The starting design is a 66-residue minibinder that lays two helices against the bacterial addiction module toxin RelE.

Target sequence: MSRVREIVRSTQFKRDFKKISASGRYSVSDFLEVVNLLAHDIPLPQKNRDHALTGEWKGFRECHIKPDWLLIYEKPQGQLILVLARTGSHSELF

Starting binder: QSEEEEVEELIAFLLLIIENMTKTGEGGAELALALIRGFLRKYRNNPEAARRIAELTELVAEKAAQ

The two are predicted to dock like this:
Amino acid sequence: MSRVREIVRSTQFKRDFKKISASGRYSVSDFLEVVNLLAHDIPLPQKNRDHALTGEWKGFRECHIKPDWLLIYEKPQGQLILVLARTGSHSELF
Amino acid sequence: QSEEEEVEELIAFLLLIIENMTKTGEGGAELALALIRGFLRKYRNNPEAARRIAELTELVAEKAAQ
């Protein structure tokens, strides 16, 4: 029986996503597909290049919804939650 | 961010998910419910917020059944 993580969006993620939505460049369905896999703890396909971040982002992960559309997220230890921390292009986030 | 702003933003985000479910015929009901659960846990002591979100919960369930 699968469990789905509760989803929490950071304040900055909400701003990031509003900016992307206003641009009209990217499909919400692409975002939702990736987040659905993450929320069910299903491994992301290779194309999403999911990986752990280091340094100031230690504890967070990054994946690519599209080649230059990144999602930074966290799955905190001991909690059944998915935290959506940031989203945007590489230059906007880094 | 005020409670009211957060409620309004959550409603807007849920409507995007519902619209995507309608357009594609797939995927999003469990995600929408996961967002709703996180919100209701945070605002469990605010019955007005819960009521507004409950209406969207019903809409998500209705779309998932189609």
């Amino acid at each position: 029986m699968s469990r789905v993580r509760e989803i929490v969006r950071s304040t900055q993620f909400k701003r990031d996503f509003k900016k992307i939505s206003a641009s009209g460049r990217y499909s919400v369905s692409d975002f939702l597909e990736v987040v659905n896999l993450l929320a069910h703890d299903i491994p992301l396909p290779q194309k999403n290049r999911d990986h752990a971040l280091t340094g100031e982002w230690k504890g967070f992960r990054e994946c690519h919804i599209k080649p230059d559309w990144l999602l930074i997220y966290e799955k905190p230890q001991g909690q059944l939650i998915l935290v959506l921390a940031r989203t945007g292009s590489h230059s906007e986030l880094f | 961010q005020s409670e009211e702003e957060e409620v309004e933003e959550l409603i807007a985000f849920l409507l995007l998910i519902i619209e995507n479910m309608t357009k594609t015929g797939e995927g999003g009901a469990e995600l929408a419910l996961a967002l709703i659960r996180g919100f209701l846990r945070k605002y469990r002591n605010n019955p007005e917020a819960a009521r507004r979100i409950a209406e969207l919960t019903e809409l998500v369930a209705e779309k998932a059944a189609q």

Binder helix 1 sets F13 and I17 against a patch that includes target F17, F31 and L32, while its glutamates pair with target K14. Helix 2 covers target I7 and reaches target E6 and H40. All verdicts on binding, like the structures behind them, are computed rather than measured.

Variant 1. Binder L35, in helix 2, rests against target I7 and R9. What does L35F do?

Result: It is predicted to boost binding and becomes the running best. The ring keeps both contacts and adds target V35 and L84, probably filling hydrophobic space that leucine cannot reach.

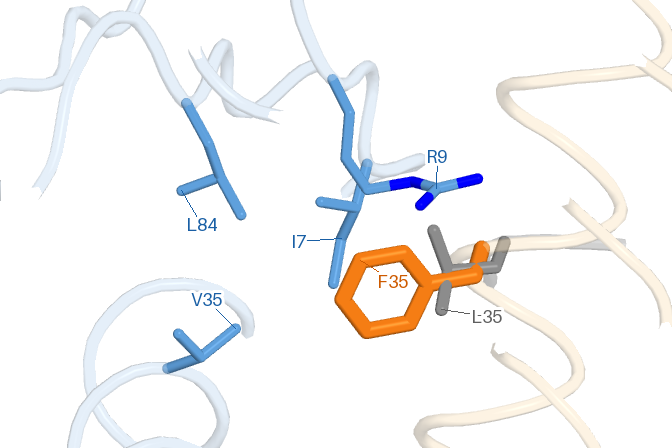
L35F beside target I7, R9, V35 and L84, with the old side chain gray, the new one orange and target residues blue. Dashes in these pictures mark polar contacts in a single prediction; some don't hold up in repeat predictions, and the text doesn't count them.

Variant 2. In the same helix, binder L31 touches target L32, V35 and N36. How does L31V fare?

Result: It ranks far higher and is carried forward. Valine retains target L32 and N36, while binder F13 gains target F31 and binder N20 hydrogen-bonds to target S29. The smaller residue may let helix 1 settle better.

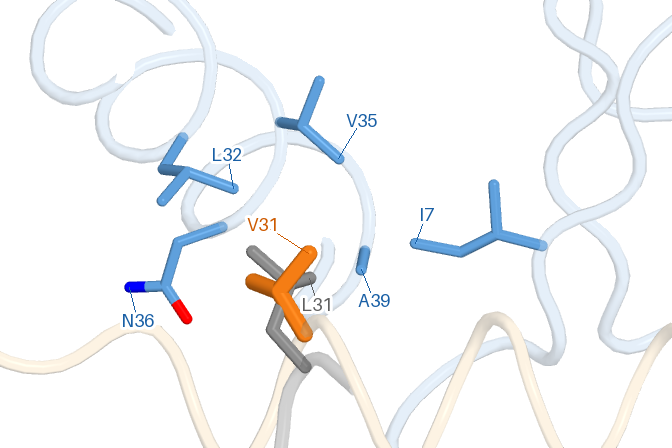
L31V among target I7, L32, V35, N36 and A39.

Variant 3. Binder F13 lies against target R9, F17 and F31. What follows from F13Y?

Result: The variant ranks far lower and is dropped. No reliable binding pose emerges, so contacts cannot explain the loss, though the added hydroxyl may suit this largely nonpolar site poorly.

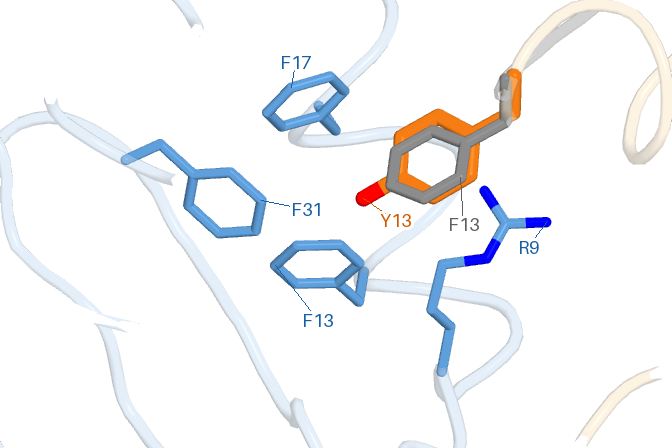
F13Y near the target's R9, F17 and F31.

Variant 4. In helix 2, binder E30 hydrogen-bonds to target H40, and binder R41 lies along target E6 in a salt bridge. What happens with E30D and R41K together?

Result: The pair is predicted to diminish binding sharply and is set aside. Both polar links survive, but lysine loses the packing against target E6, and binder E9 loses its bridge to target R9. Side-chain shape seems to matter even when charge is conserved.

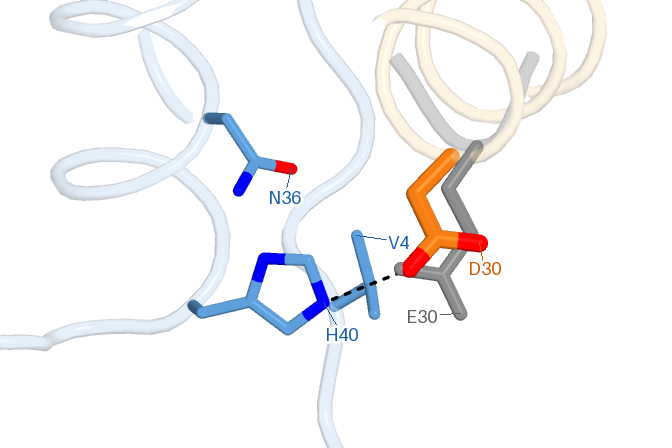
E30D with target V4, N36 and H40.

Variant 5. Binder E9, in helix 1, forms a salt bridge with target R9 and touches target K14. How does E9L compare?

Result: It ranks far below the running best, and the binder cannot be placed with confidence. Removing an acid from beside these basic residues is a plausible cause.

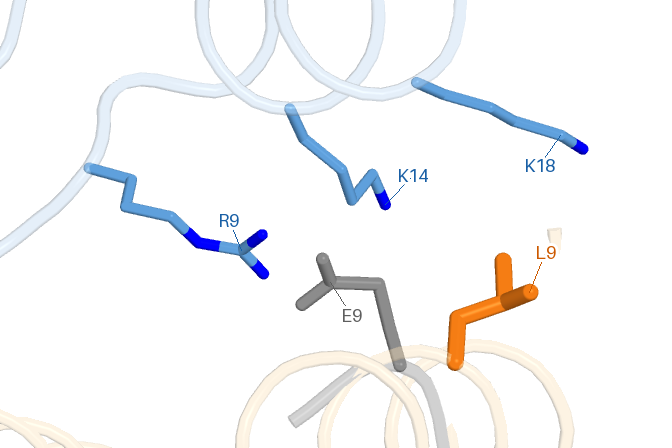
E9L with target R9, K14 and K18.

Variant 6. What if F13E replaces the binder ring that contacts target R9, F17 and F31?

Result: The mutation is predicted to be strongly deleterious and is not kept. Glutamate touches target F17 and pairs with target R9, but loses target F31, while binder E9 gives up its own bridge to that arginine. The new charge pair apparently cannot replace aromatic packing.

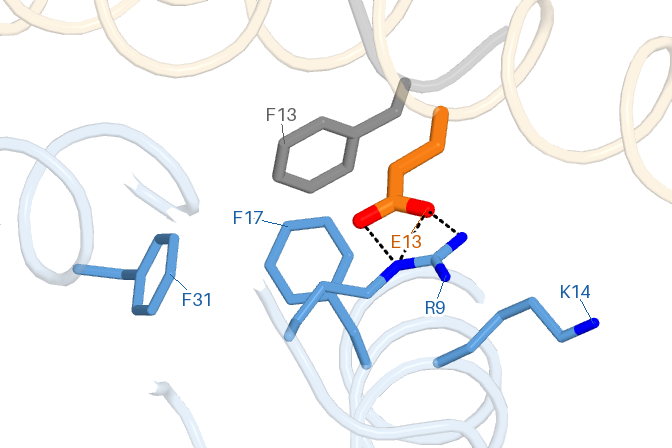
F13E amid target R9, K14, F17 and F31.

Variant 7. Binder E30 leans on target H40 and hydrogen-bonds to it. What does E30D do alone?

Result: It ranks lower, so glutamate stays. Aspartate keeps the same contacts, leaving the cause unclear, although its shorter reach may strain them. The steeper fall in variant 4 suggests that R41K adds a cost there.

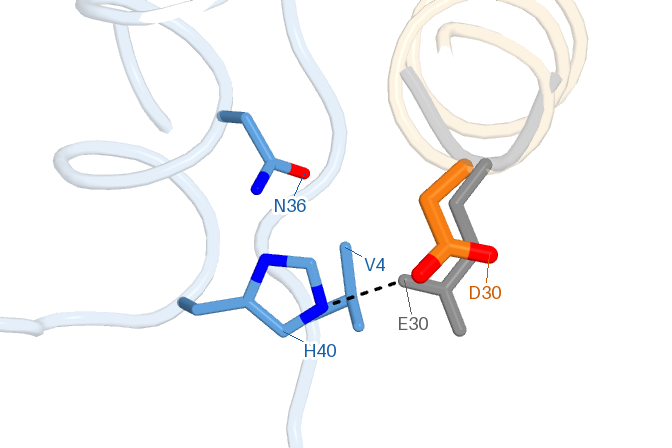
E30D alone, beside target V4, N36 and H40.

Variant 8. Binder L10, in helix 1, only grazes target R9. What is the effect of L10D?

Result: Predicted to be beneficial, it joins the running best. Aspartate forms salt bridges with target R9 and K14, and binder E9 switches its pairing to target K14 and K18. An acid likely makes better use of this positive surface than a loosely placed leucine.

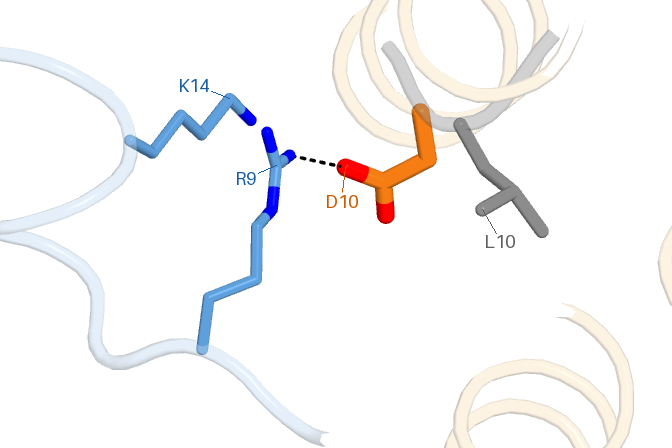
L10D next to target R9 and K14.

Variant 9. Binder T24, in helix 1, touches target S29, L32 and E33, while binder F39, in helix 2, rests on target R9. How do T24V and F39D fare together?

Result: The variant ranks higher, and both mutations are carried forward. Valine sits against target L32 and N36, and aspartate forms a salt bridge with target R9. Nonpolar packing, charge pairing or both could be responsible, as neither mutation is tested alone.

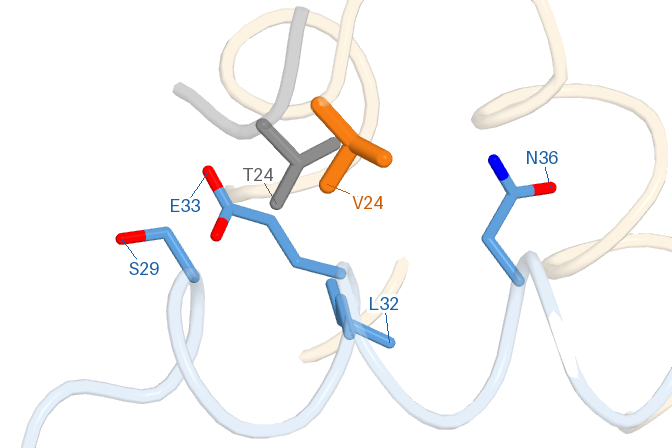
T24V with target S29, L32, E33 and N36.

Variant 10. Binder A34, in helix 2, nestles against target I7, and their backbones share a hydrogen bond. What does A34G do?

Result: It is predicted to be roughly neutral, and alanine is retained. Glycine loses the packing but keeps the backbone bond, suggesting that the methyl group contributes little.

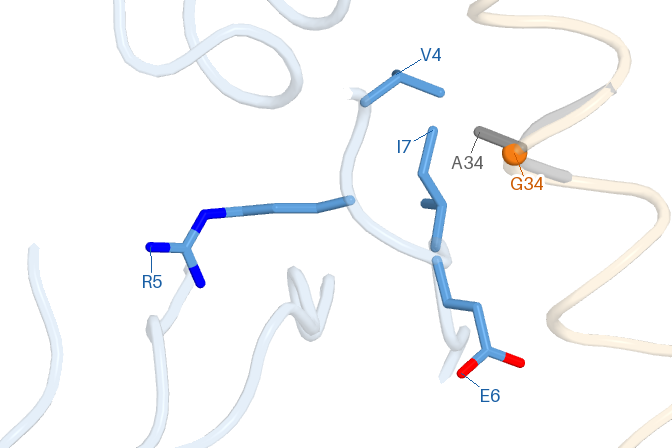
A34G alongside target V4, R5, E6 and I7.

Variant 11. The binder's E6, in helix 1, pairs with target K14, and its loop residue G27 brushes target N36 and H40. What comes of E6D with G27S?

Result: The ranking hardly moves, and neither is adopted. Aspartate has no stable target partner, while serine hydrogen-bonds to target N36. The two effects may cancel, or both may be small.

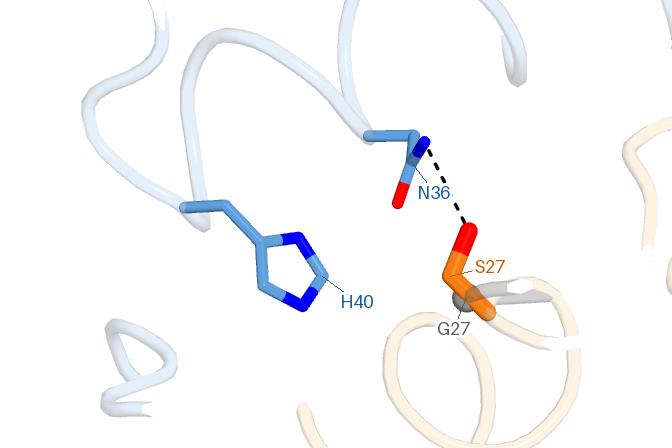
G27S near target N36 and H40.

Variant 12. Binder F13 now contacts target R9 and F17, and binder A34 still meets target I7. How does F13Y combined with A34G compare?

Result: It ranks lower and is discarded. Tyrosine keeps the ring's contacts, and glycine keeps only the backbone bond. Since A34G alone is about neutral, tyrosine is the likelier cause, perhaps because its hydroxyl is costly to bury.

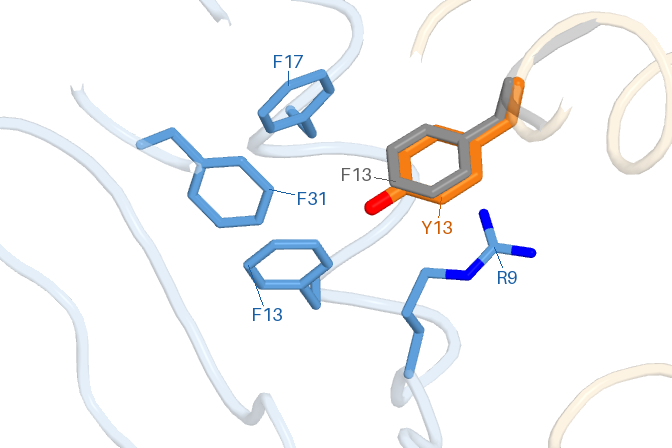
F13Y facing the target's R9, F17 and F31.

Variant 13. Binder I17 touches target L32, one helical turn from where binder F13 meets target R9 and F17. What about F13Y with I17A?

Result: These mutations are predicted to diminish binding, so the running best stands. Tyrosine again holds the same partners, while alanine scarcely reaches target L32. That lost packing may matter, but its effect cannot be separated from the tyrosine's.

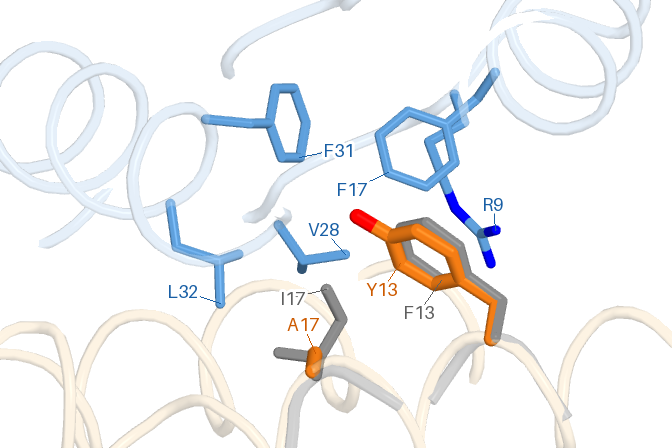
F13Y and I17A with target R9, F17, V28, F31 and L32.

Variant 14. Binder V31 now touches target N36, and binder A34 meets target I7 through both side chain and backbone. What do V31S and A34F do?

Result: Together they rank far lower and are left behind. Serine hydrogen-bonds to target N36. Phenylalanine reaches target V4, I7, A39 and H40, but the backbone bond disappears, as does the packing of binder R37 and R41 against target E6. The ring may wedge helix 2 away from the target strand, though serine could share the blame.

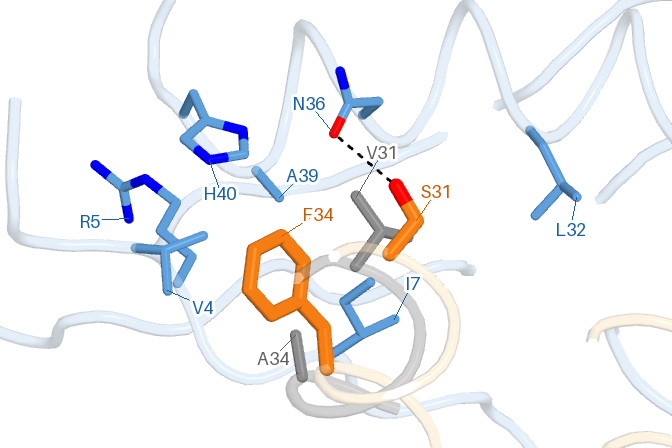
A34F and V31S with target V4, I7, L32, N36, A39 and H40.

Variant 15. Binder D39 forms a salt bridge with target R9. How does D39Y fare?

Result: It is predicted to be deleterious, and aspartate remains. Tyrosine lies against that arginine and hydrogen-bonds to it, but lacks the charge that this position appears to favor.

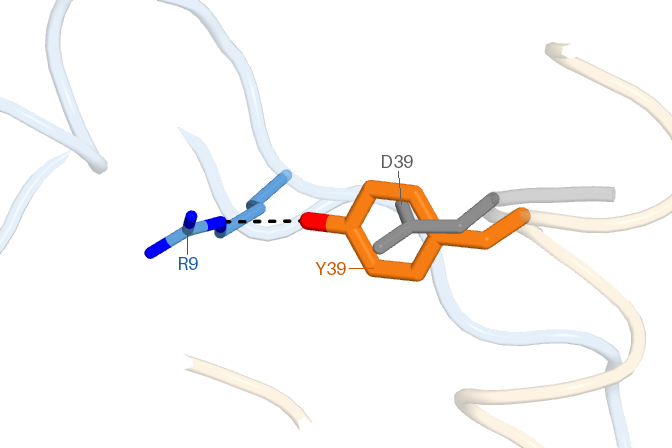
D39Y beside target R9.

Variant 16. Binder I17 rests on target L32. What is the effect of I17M?

Result: It ranks about level with the running best and is not taken up. Methionine reaches target F17 and F31 as well as L32, but the cost of ordering a flexible side chain may offset the extra packing.

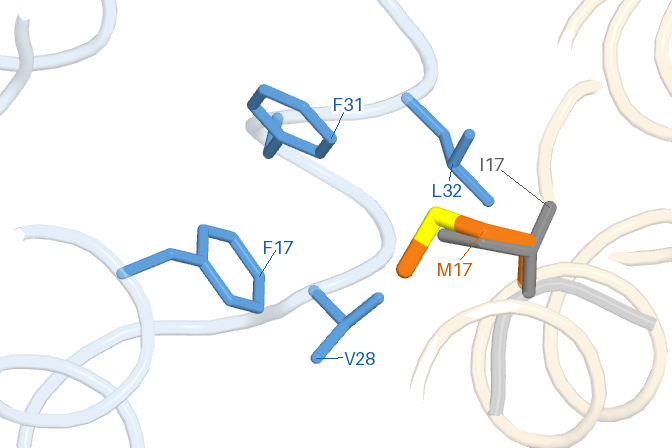
I17M among target F17, V28, F31 and L32.

The best design overall is variant 9, which carries L10D, T24V, L31V, L35F and F39D. It ranks far higher than the start, and its interface is predicted with confidence.

Final binder: QSEEEEVEEDIAFLLLIIENMTKVGEGGAEVALAFIRGDLRKYRNNPEAARRIAELTELVAEKAAQ

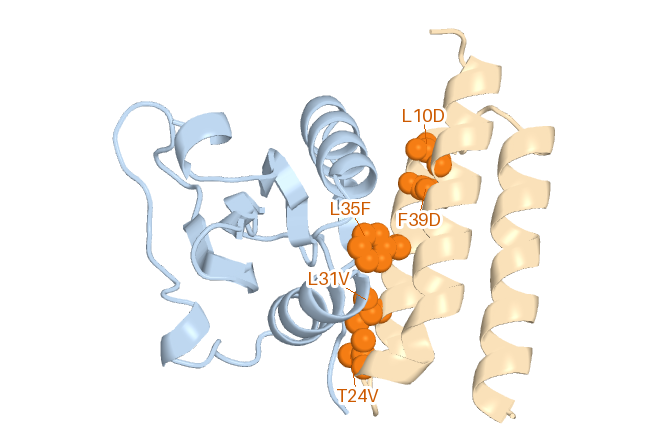
The final complex, with the target pale blue, the binder pale orange and side chains that differ from the start as orange spheres.

Against this target, the predictions favor a hydrophobic center bordered by matched charges. The center takes phenylalanine at binder position 13, against target F17, and at 35, against target I7, F31, V35 and L84. Valine is preferred to leucine at binder 31, and either isoleucine or methionine serves at 17. A small residue at binder 34 preserves the backbone bond to target I7.

Around that center, the predictions favor acids at binder 9, 10 and 39, facing target R9, K14 and K18. They also favor glutamate at binder 30 for target H40, and probably arginine at 41 for target E6. Valine at binder 24 has support only in combination with F39D.

The changes to avoid are tyrosine or glutamate at binder 13, leucine at 9, aspartate at 30, tyrosine at 39, and a bulky ring at 34 together with serine at 31.